# Shaping a minibinder against a NUDIX hydrolase

The target is a NUDIX hydrolase from the DPANN group of archaea, possibly one domain of a larger protein. Its site spans several strands, neighboring loops and part of a helix.

Target sequence: MTDKKGVQAIVCDSQGQSFFLILRRVEEWRGWEFPKTLLKEGESEDEAVERLIKNQVGISKHSVVKKMDFTKIVKNGDDEHNFQFYFINASMNIPVRNYNADKKHDYYLWALGSDVKTKLTWEPDKEALNEAIKIIN

Starting binder, 92 residues: DEEEEEEDEEELEKIENEEFREVVRSFVRAIRELRKFAKKISVDEVRELMYQYQQLLEYIPDELGPSREDINIAQDVVNRTFFRIIEEVEKQ

In silico complex, binder last:
């Protein structure tokens, strides 16, 4: 049994109504998820989320980054992946870049907050969204 | 302005699928017309339209439709057009 760590980012524009960045997954399964990555060797969770944000979203250093009190465990074959969630404030006026760098995603949306839960494929991601909404309010 | 329109036209010409390029061009023109209403619409209303347009561009590429690259270009051009409208609305 291998215990792997990762981070997952709930990127939100909450200047008015809330819009959340979601990516369309097209490899292994088809659906919508928040951006995520596994930690590299020697990398902290904070370092991993900064790499994730820069590589897939393109956020400048002015965005707010907050570690959430929420994790999820995902079984992937014989491995368990443990994802620490982060909440990030950003503007949807920022071009989203490299969302397809790993070739697992082929589209993105800044989804309206009232719609995002119905678009998310997995229940733990919907639970994470509920926790993120508490931060906004 | 005219420099932004030339830049957009250069990006639109990168879309290889001709029918899709014309659809995207028509979207860009329609979005630009929102400038006429900049004093009457909110940033949130523009963001909702942006979300709706991005959902309209959602394709699963196949042999007969636009390529993934075409769709990526379209997403970017349409979003930039909306960003300019948001800036105009914010100035009001």
């Amino acid at each position: 049994m291998t215990d792997k760590k990762g981070v997952q980012a709930i990127v939100c524009d909450s200047q008015g109504q809330s819009f959340f960045l979601i990516l369309r997954r097209v490899e292994e399964w088809r659906g919508w998820e928040f951006p995520k990555t596994l930690l590299k060797e020697g990398e902290s969770e904070d370092e991993a989320v900064e790499r994730l944000i820069k590589n897939q979203v393109g956020i400048s250093k002015h965005s707010v980054v907050k570690k959430m009190d929420f994790t999820k465990i995902v079984k992937n074959g014989d491995d368990e992946h443990n994802f620490q969630f982060y909440f990030i404030n950003a503007s949807m006026n920022i071009p989203v870049r490299n969302y397809n760098a790993d070739k697992k995603h082929d589209y993105y949306l800044w989804a309206l907050g009232s719609d995002v839960k119905t678009k998310l494929t997995w229940e733990p991601d919907k639970e994470a969204l509920n926790e993120a909404i508490k931060i906004i309010n | 302005d005219e420099e932004e329109e030339e830049e957009d036209e250069e990006e639109l010409e990168k879309i290889e699928n001709e029918e899709f390029r014309e659809v995207v061009r028509s979207f860009v023109r329609a979005i630009r017309e929102l400038r006429k209403f900049a004093k009457k619409i909110s940033v949130d209303e523009v963001r909702e339209l942006m979300y709706q347009y991005q959902q309209l561009l959602e394709y699963i590429p196949d042999e007969l439709g636009p390529s993934r690259e075409d769709i990526n270009i379209a997403q970017d051009v349409v979003n930039r057009t909306f960003f300019r409208i948001i800036e105009e609305v914010e100035k009001q």

Structures and effects on binding all come from computer modelling, not measurement. The binder meets the site with helices 3 and 4. Each round makes one or more swaps in the baseline, the best design so far.

## Helix 3 and its neighbors

Does Y51M make a stronger binder, a weaker one, or neither? The binder's Tyr51 rests against the target's Ala111, Leu112, Asp115 and Lys119, and hydrogen-bonds to Asp115.

A much weaker one, the model predicts. Methionine keeps most of the packing and reaches the target's Phe19, but loses the Lys119 contact and the hydrogen bond. This position probably needs a polar partner for Asp115.

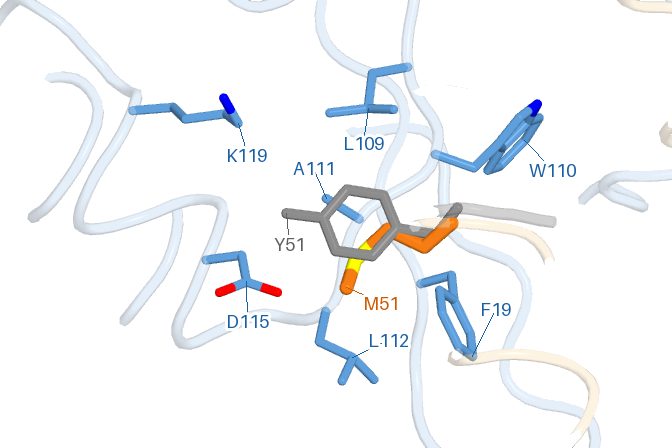
Y51M near the target's Phe19, Leu112, Asp115 and Lys119, with the old side chain gray, the new one orange and target residues blue. These views use one predicted model apiece and draw its polar contacts as dashes; some don't hold up in repeat predictions, and the text doesn't count them.

Would D44N/R47K/M50R/Q54G disrupt binding? The binder's Asp44 touches the target's Gly16 and bonds to the Gln17 backbone, while its Arg47 forms a salt bridge with Asp13 and lies against Phe19 and Met92. Its Met50 also meets the target's Met92, and its Gln54 bonds to Tyr107 through side chain and backbone.

No, predicted binding improves, and this becomes the baseline. Lys47 preserves arginine's contacts, Arg50 adds a hydrogen bond to the target's Met92 backbone, and Gly54 retains the backbone bond. Asn44 merely touches the target's Gln17. The added bond may help, but no swap can be credited separately.

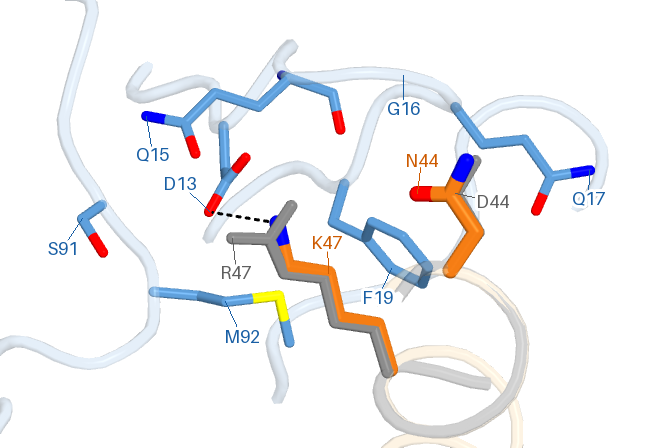
R47K and D44N beside the target's Asp13, Gln17, Phe19 and Met92.

Is binding better after Q55F? The binder's Gln55 only grazes the target's Leu109, Asp115 and Lys119.

It is predicted to be far worse, with no reliable placement of the binder. A rigid, nonpolar ring may fit poorly beside those charged groups.

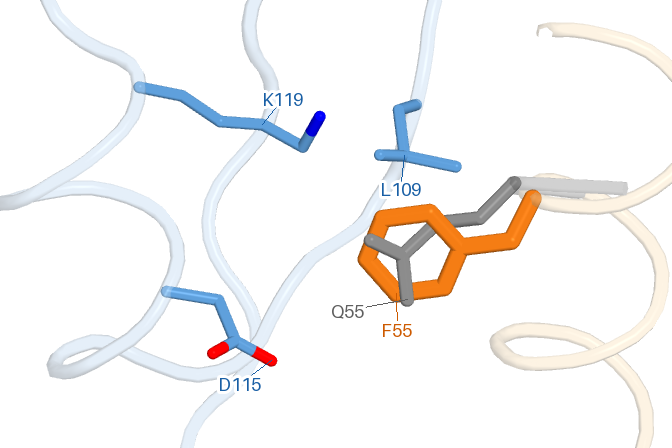
Q55F near the target's Leu109, Asp115 and Lys119.

Could R50V/L57S/Y59L/R68V give a tighter hold? The binder's Arg50 bonds to the target's Met92, its Leu57 leans on Tyr107, and its Tyr59 makes a backbone hydrogen bond with Arg24. On helix 4, its Arg68 touches the target's Asp106, close to the like-charged Lys103.

No, the predicted hold is much looser, and no dependable complex emerges. Shrinking four side chains may remove too much contact, though the blame cannot be divided.

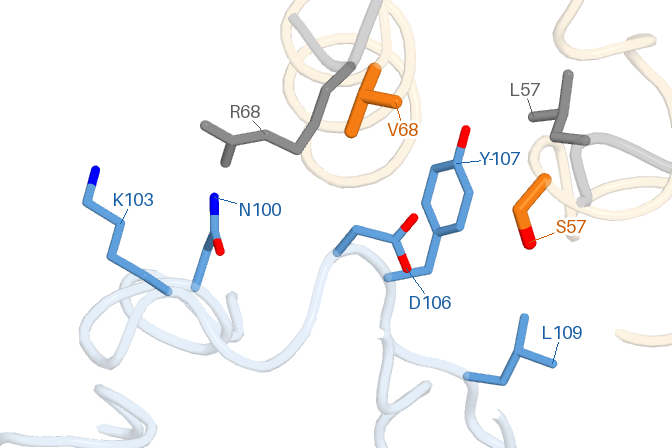
R68V and L57S near the target's Lys103, Asp106 and Tyr107.

What does N72K do to binding strength? Asn72, on binder helix 4, hydrogen-bonds to the target's Tyr99.

Predicted strength is about the same, so the baseline stays. Lysine only brushes the target's Arg97, Tyr99 and Asn100, while the binder's Glu58 gains a salt bridge with Arg24. The lost bond seems dispensable, or is offset.

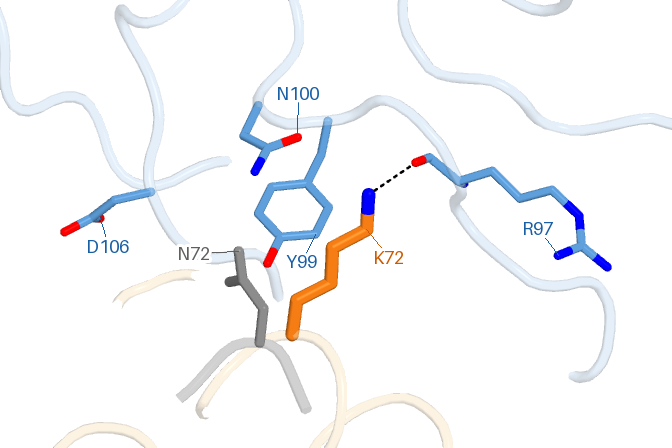
N72K beside the target's Arg97, Tyr99 and Asn100.

Would I regret ordering K47Y/R50V/Y51D/E58Y? The binder's Lys47, Arg50 and Tyr51 bond to the target's Asp13, Met92 and Asp115, respectively. Its Glu58 lies against the target's Trp32 and Tyr107 and pairs with Lys119.

Probably: predicted binding is far worse, without a credible arrangement. Removing several polar partners and putting an acid near the target's Asp115 could all contribute.

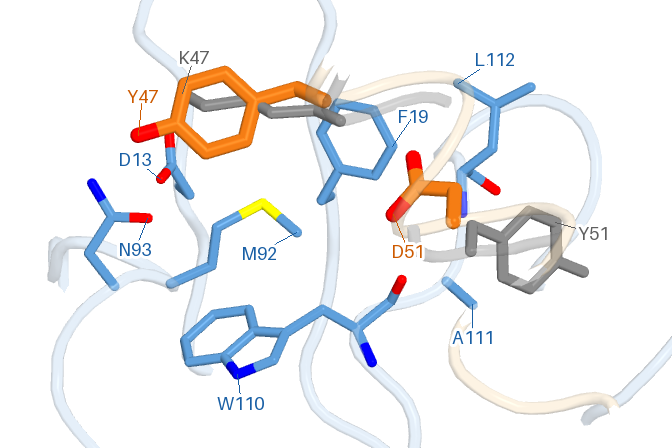
Y51D and K47Y laid onto the earlier design's pose, near the target's Asp13, Phe19, Met92 and Leu112.

Does L57Y count as stronger, weaker or unchanged? The binder's Leu57 sits against the target's Tyr107.

Weaker, by prediction. Tyrosine still touches that ring, but the binder's Glu58 no longer does, and a new bond from its Gln55 to the target's Lys119 does not make up the difference. The larger side chain may disturb the local fit.

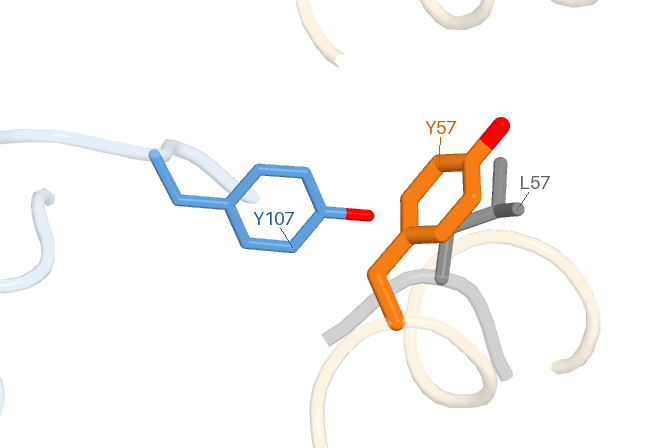
L57Y beside the target's Tyr107.

Would K47L disrupt binding? The binder's Lys47 pairs with the target's Asp13 and runs along Phe19 and Met92.

Yes, severely, in the prediction: the binder finds no convincing position. Leucine could suit the nonpolar neighbors but cannot form the salt bridge, suggesting that positive charge matters here.

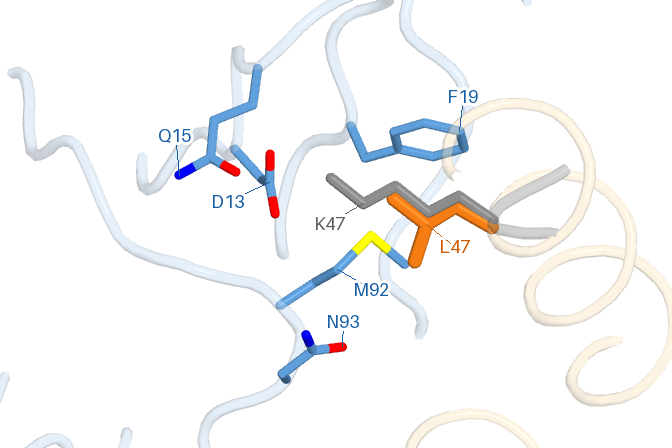
K47L laid onto the earlier design's pose, near the target's Asp13, Phe19 and Met92.

Does binding improve with R50A? The binder's Arg50 presses against the target's Met92 and bonds to its backbone.

No, it is predicted to be far worse. Alanine scarcely reaches Met92, and the binder's Leu57 loses the target's Tyr107. Both reach and hydrogen bonding probably count at position 50.

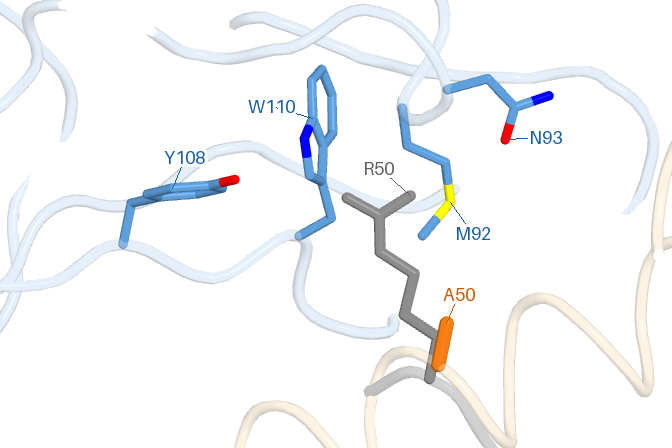
R50A near the target's Met92, Asn93, Tyr108 and Trp110.

## Helix 4 and the surface around Tyr107

Could F83R tighten the hold? Phe83, on binder helix 4, rests on the target's Asn93.

Yes, the predicted hold is tighter, and F83R joins the baseline. Arginine touches the same residue, so the contacts do not explain the gain. A flexible, polar side chain may simply suit this loop better.

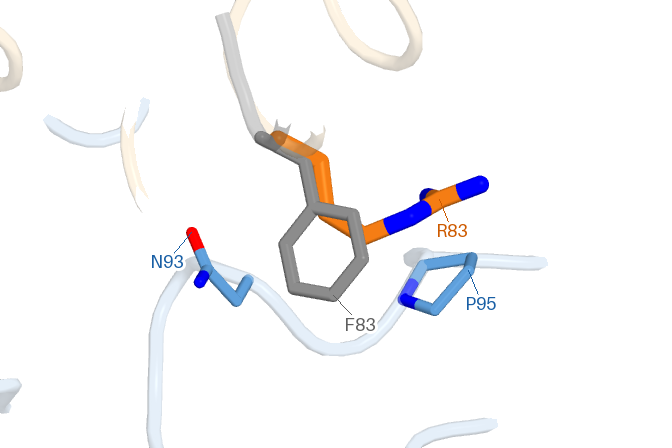
F83R beside the target's Asn93 and Pro95.

How does E58Y affect binding strength? The binder's Glu58 contacts the target's Trp32 and Tyr107 and forms a salt bridge with Lys119.

Predicted strength decreases. Tyrosine keeps Tyr107 and both touches and hydrogen-bonds to the target's Arg24, but gives up Trp32 and the salt bridge. An acid probably fits better between the target's two basic residues.

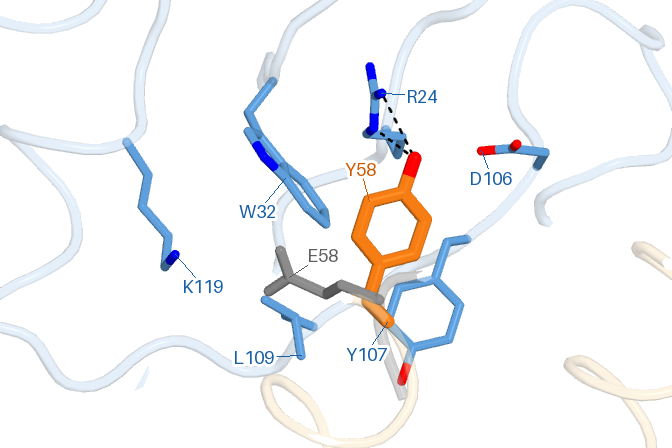
E58Y among the target's Arg24, Trp32, Tyr107 and Lys119.

Would ordering R68M be a cause for regret? The binder's Arg68 lies against the target's Asp106.

Probably, since predicted binding worsens. Methionine keeps that contact, while the target's Arg24 trades its bond to the binder's Tyr59 backbone for a salt bridge with Glu58. Lost attraction to Asp106 might explain the decline, although Arg68 showed no salt bridge.

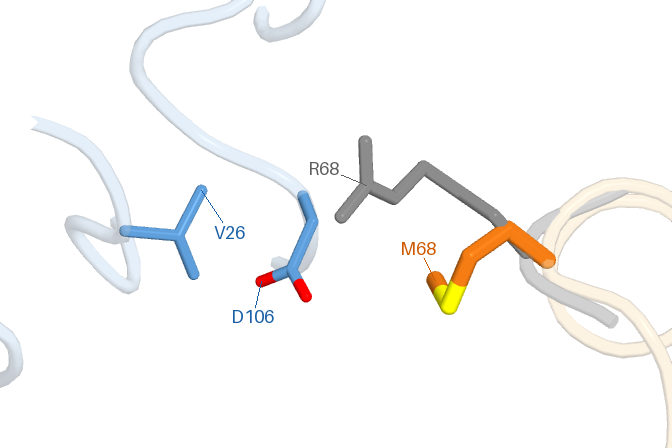
R68M near the target's Val26 and Asp106.

Where does G54R belong: stronger, weaker or unchanged? The binder's Gly54 bonds through its backbone to the target's Tyr107.

Much weaker, according to the model, which cannot settle on a complex. Glutamine fitted here in the starting design, but the longer, charged arginine may be too much for this close approach.

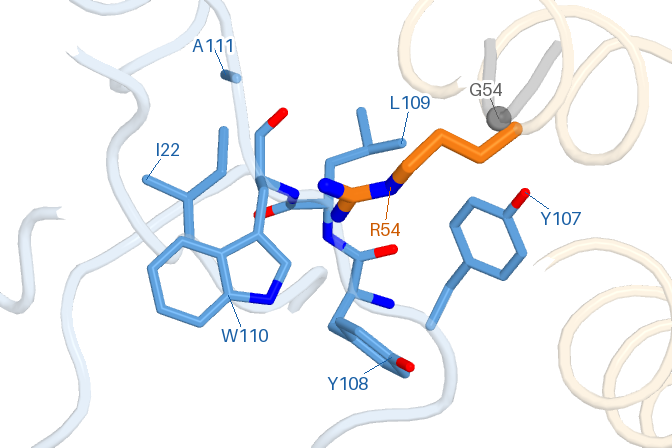
G54R laid onto the earlier design's pose, near the target's Tyr107, Tyr108, Leu109 and Trp110.

## The ends and middle of helix 3

Would E48L disturb binding? The binder's Glu48 hydrogen-bonds to the target's Gln17.

No, predicted binding looks much the same, and the baseline keeps glutamate. Leucine makes only glancing contact with the target's Gln17, Phe19 and Leu112, so the bond apparently contributes little.

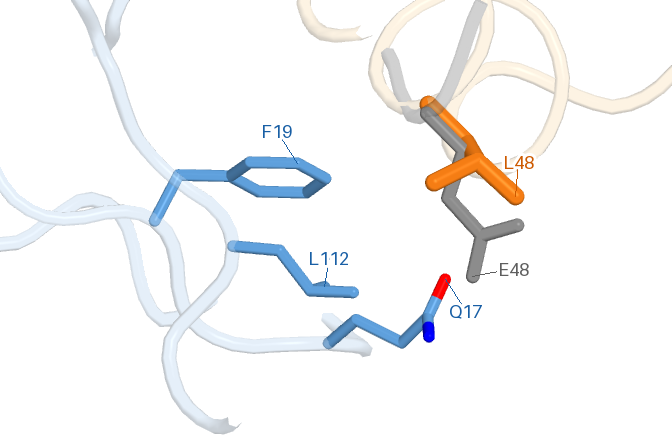
E48L near the target's Gln17, Phe19 and Leu112.

Is binding better after P61I, or not? The binder's Pro61 hardly reaches the target's Asp106.

Better, the model predicts, and P61I enters the baseline. Isoleucine settles against the target's Tyr107, and the binder's Glu58 and Asp62 both form salt bridges with Arg24. In exchange, the binder's Glu58 releases the target's Lys119, its Tyr59 loses Arg24, and its Ile71 leaves Tyr107. Replacing rigid proline may let this end of the helix rearrange.

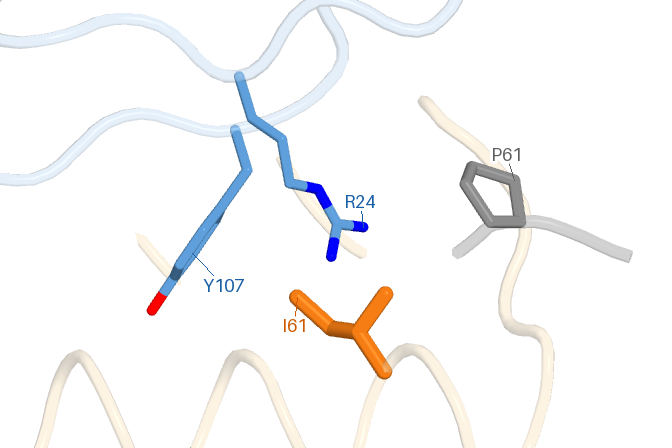
P61I near the target's Arg24 and Tyr107, with the old binder laid onto the new pose.

Could I61A give a tighter hold? The binder's Ile61 lies against the target's Tyr107.

No, the predicted hold stays similar, and isoleucine remains. Alanine makes no consistent target contact, but the binder's Ile71 returns to Tyr107 and its Glu58 gains a backbone bond there. The earlier gain therefore probably owes more to removing proline than to adding isoleucine.

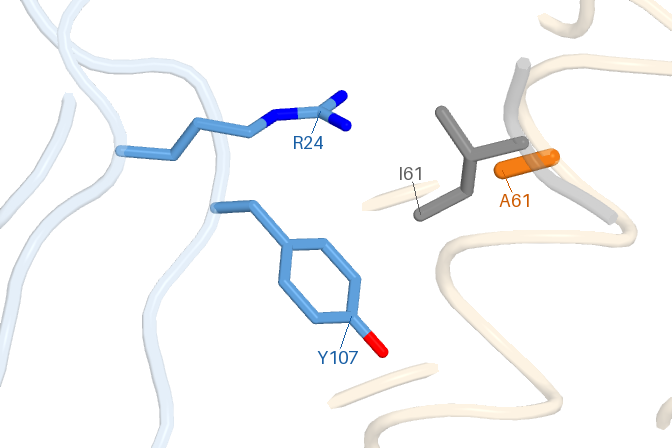
I61A near the target's Arg24 and Tyr107.

What is the impact of Y51Q on binding strength? The binder's Tyr51 still touches the target's Ala111, Leu112, Asp115 and Lys119, with a hydrogen bond to Asp115.

Predicted strength is essentially unaffected, so tyrosine stays. Glutamine touches Ala111, keeps the Asp115 bond and adds one to the target's Leu112 backbone. Set beside methionine's result in an earlier baseline, this suggests that hydrogen bonding matters more than the ring.

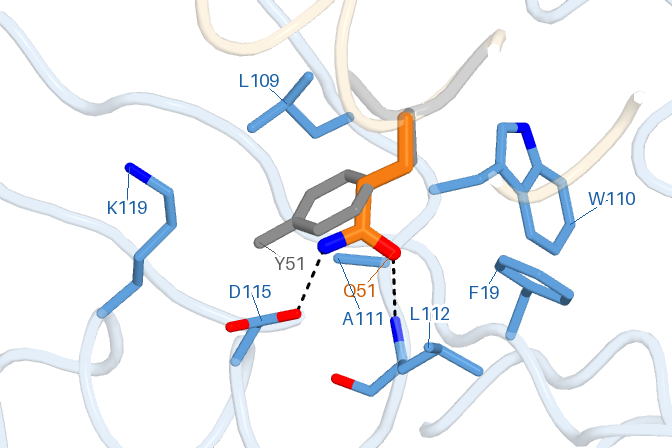
Y51Q near the target's Ala111, Leu112, Asp115 and Lys119.

Is E48Y/R68V/N79T/R83M an order I'd regret? The binder's Glu48 and Asn79 hydrogen-bond to the target's Gln17 and Tyr108, respectively. Its Arg68 now touches the target's Lys103, and its Arg83 touches Asn93.

Probably, as predicted binding gets worse. Tyr48 shifts to the target's Leu112 and Val68 to Asn100, while Thr79 and Met83 keep their partners. The binder's Asn72 takes over from Gln75 in bonding to the target's Tyr99. Losing both arginines would fit earlier rounds, but no single cause is isolated.

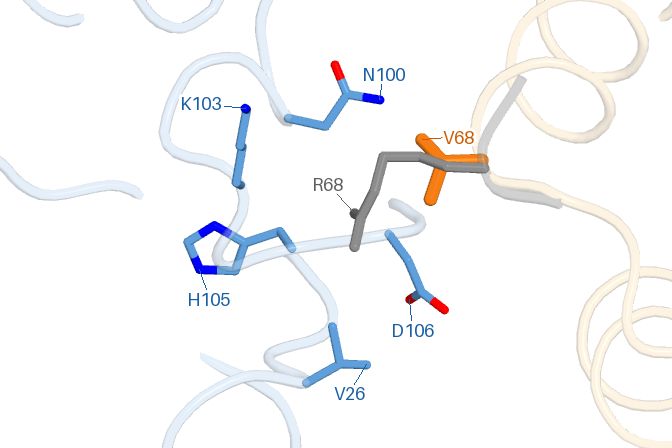
R68V near the target's Asn100, Lys103 and Asp106.

## What the target wants

The best design carries D44N/R47K/M50R/Q54G/P61I/F83R. Its modelled interface is confident, and it is predicted to bind far better than the starting design.

Best design: DEEEEEEDEEELEKIENEEFREVVRSFVRAIRELRKFAKKISVNEVKELRYQYGQLLEYIIDELGPSREDINIAQDVVNRTFRRIIEEVEKQ

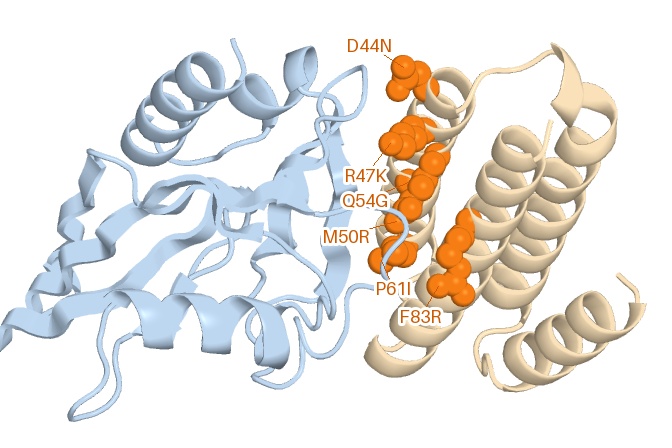
The whole final complex, with the target pale blue, the binder pale orange and side chains that differ from the start as orange spheres.

Along binder helix 3, the predictions favor a positive side chain at 47 for the target's Asp13, a long hydrogen-bond donor at 50 for the Met92 backbone, and tyrosine or glutamine at 51 for Asp115. They favor glycine at 54 and leucine at 57 against the target's Tyr107, though glycine's benefit was never isolated. Isoleucine or alanine serves at 61, with acids at 58 and 62 facing the target's Arg24.

On binder helix 4, the predictions favor arginine at 68 and 83. The binder's Gln75 and Asn79 bond to the target's Tyr99 and Tyr108 region, but neither was tested alone. Binder positions 48 and 72 each tolerate the one swap tried singly.

The predictions argue against nonpolar replacements at binder positions 47, 51 and 68, a short side chain at 50, arginine at 54, aromatic rings at 55, 57 and 58, and proline at 61.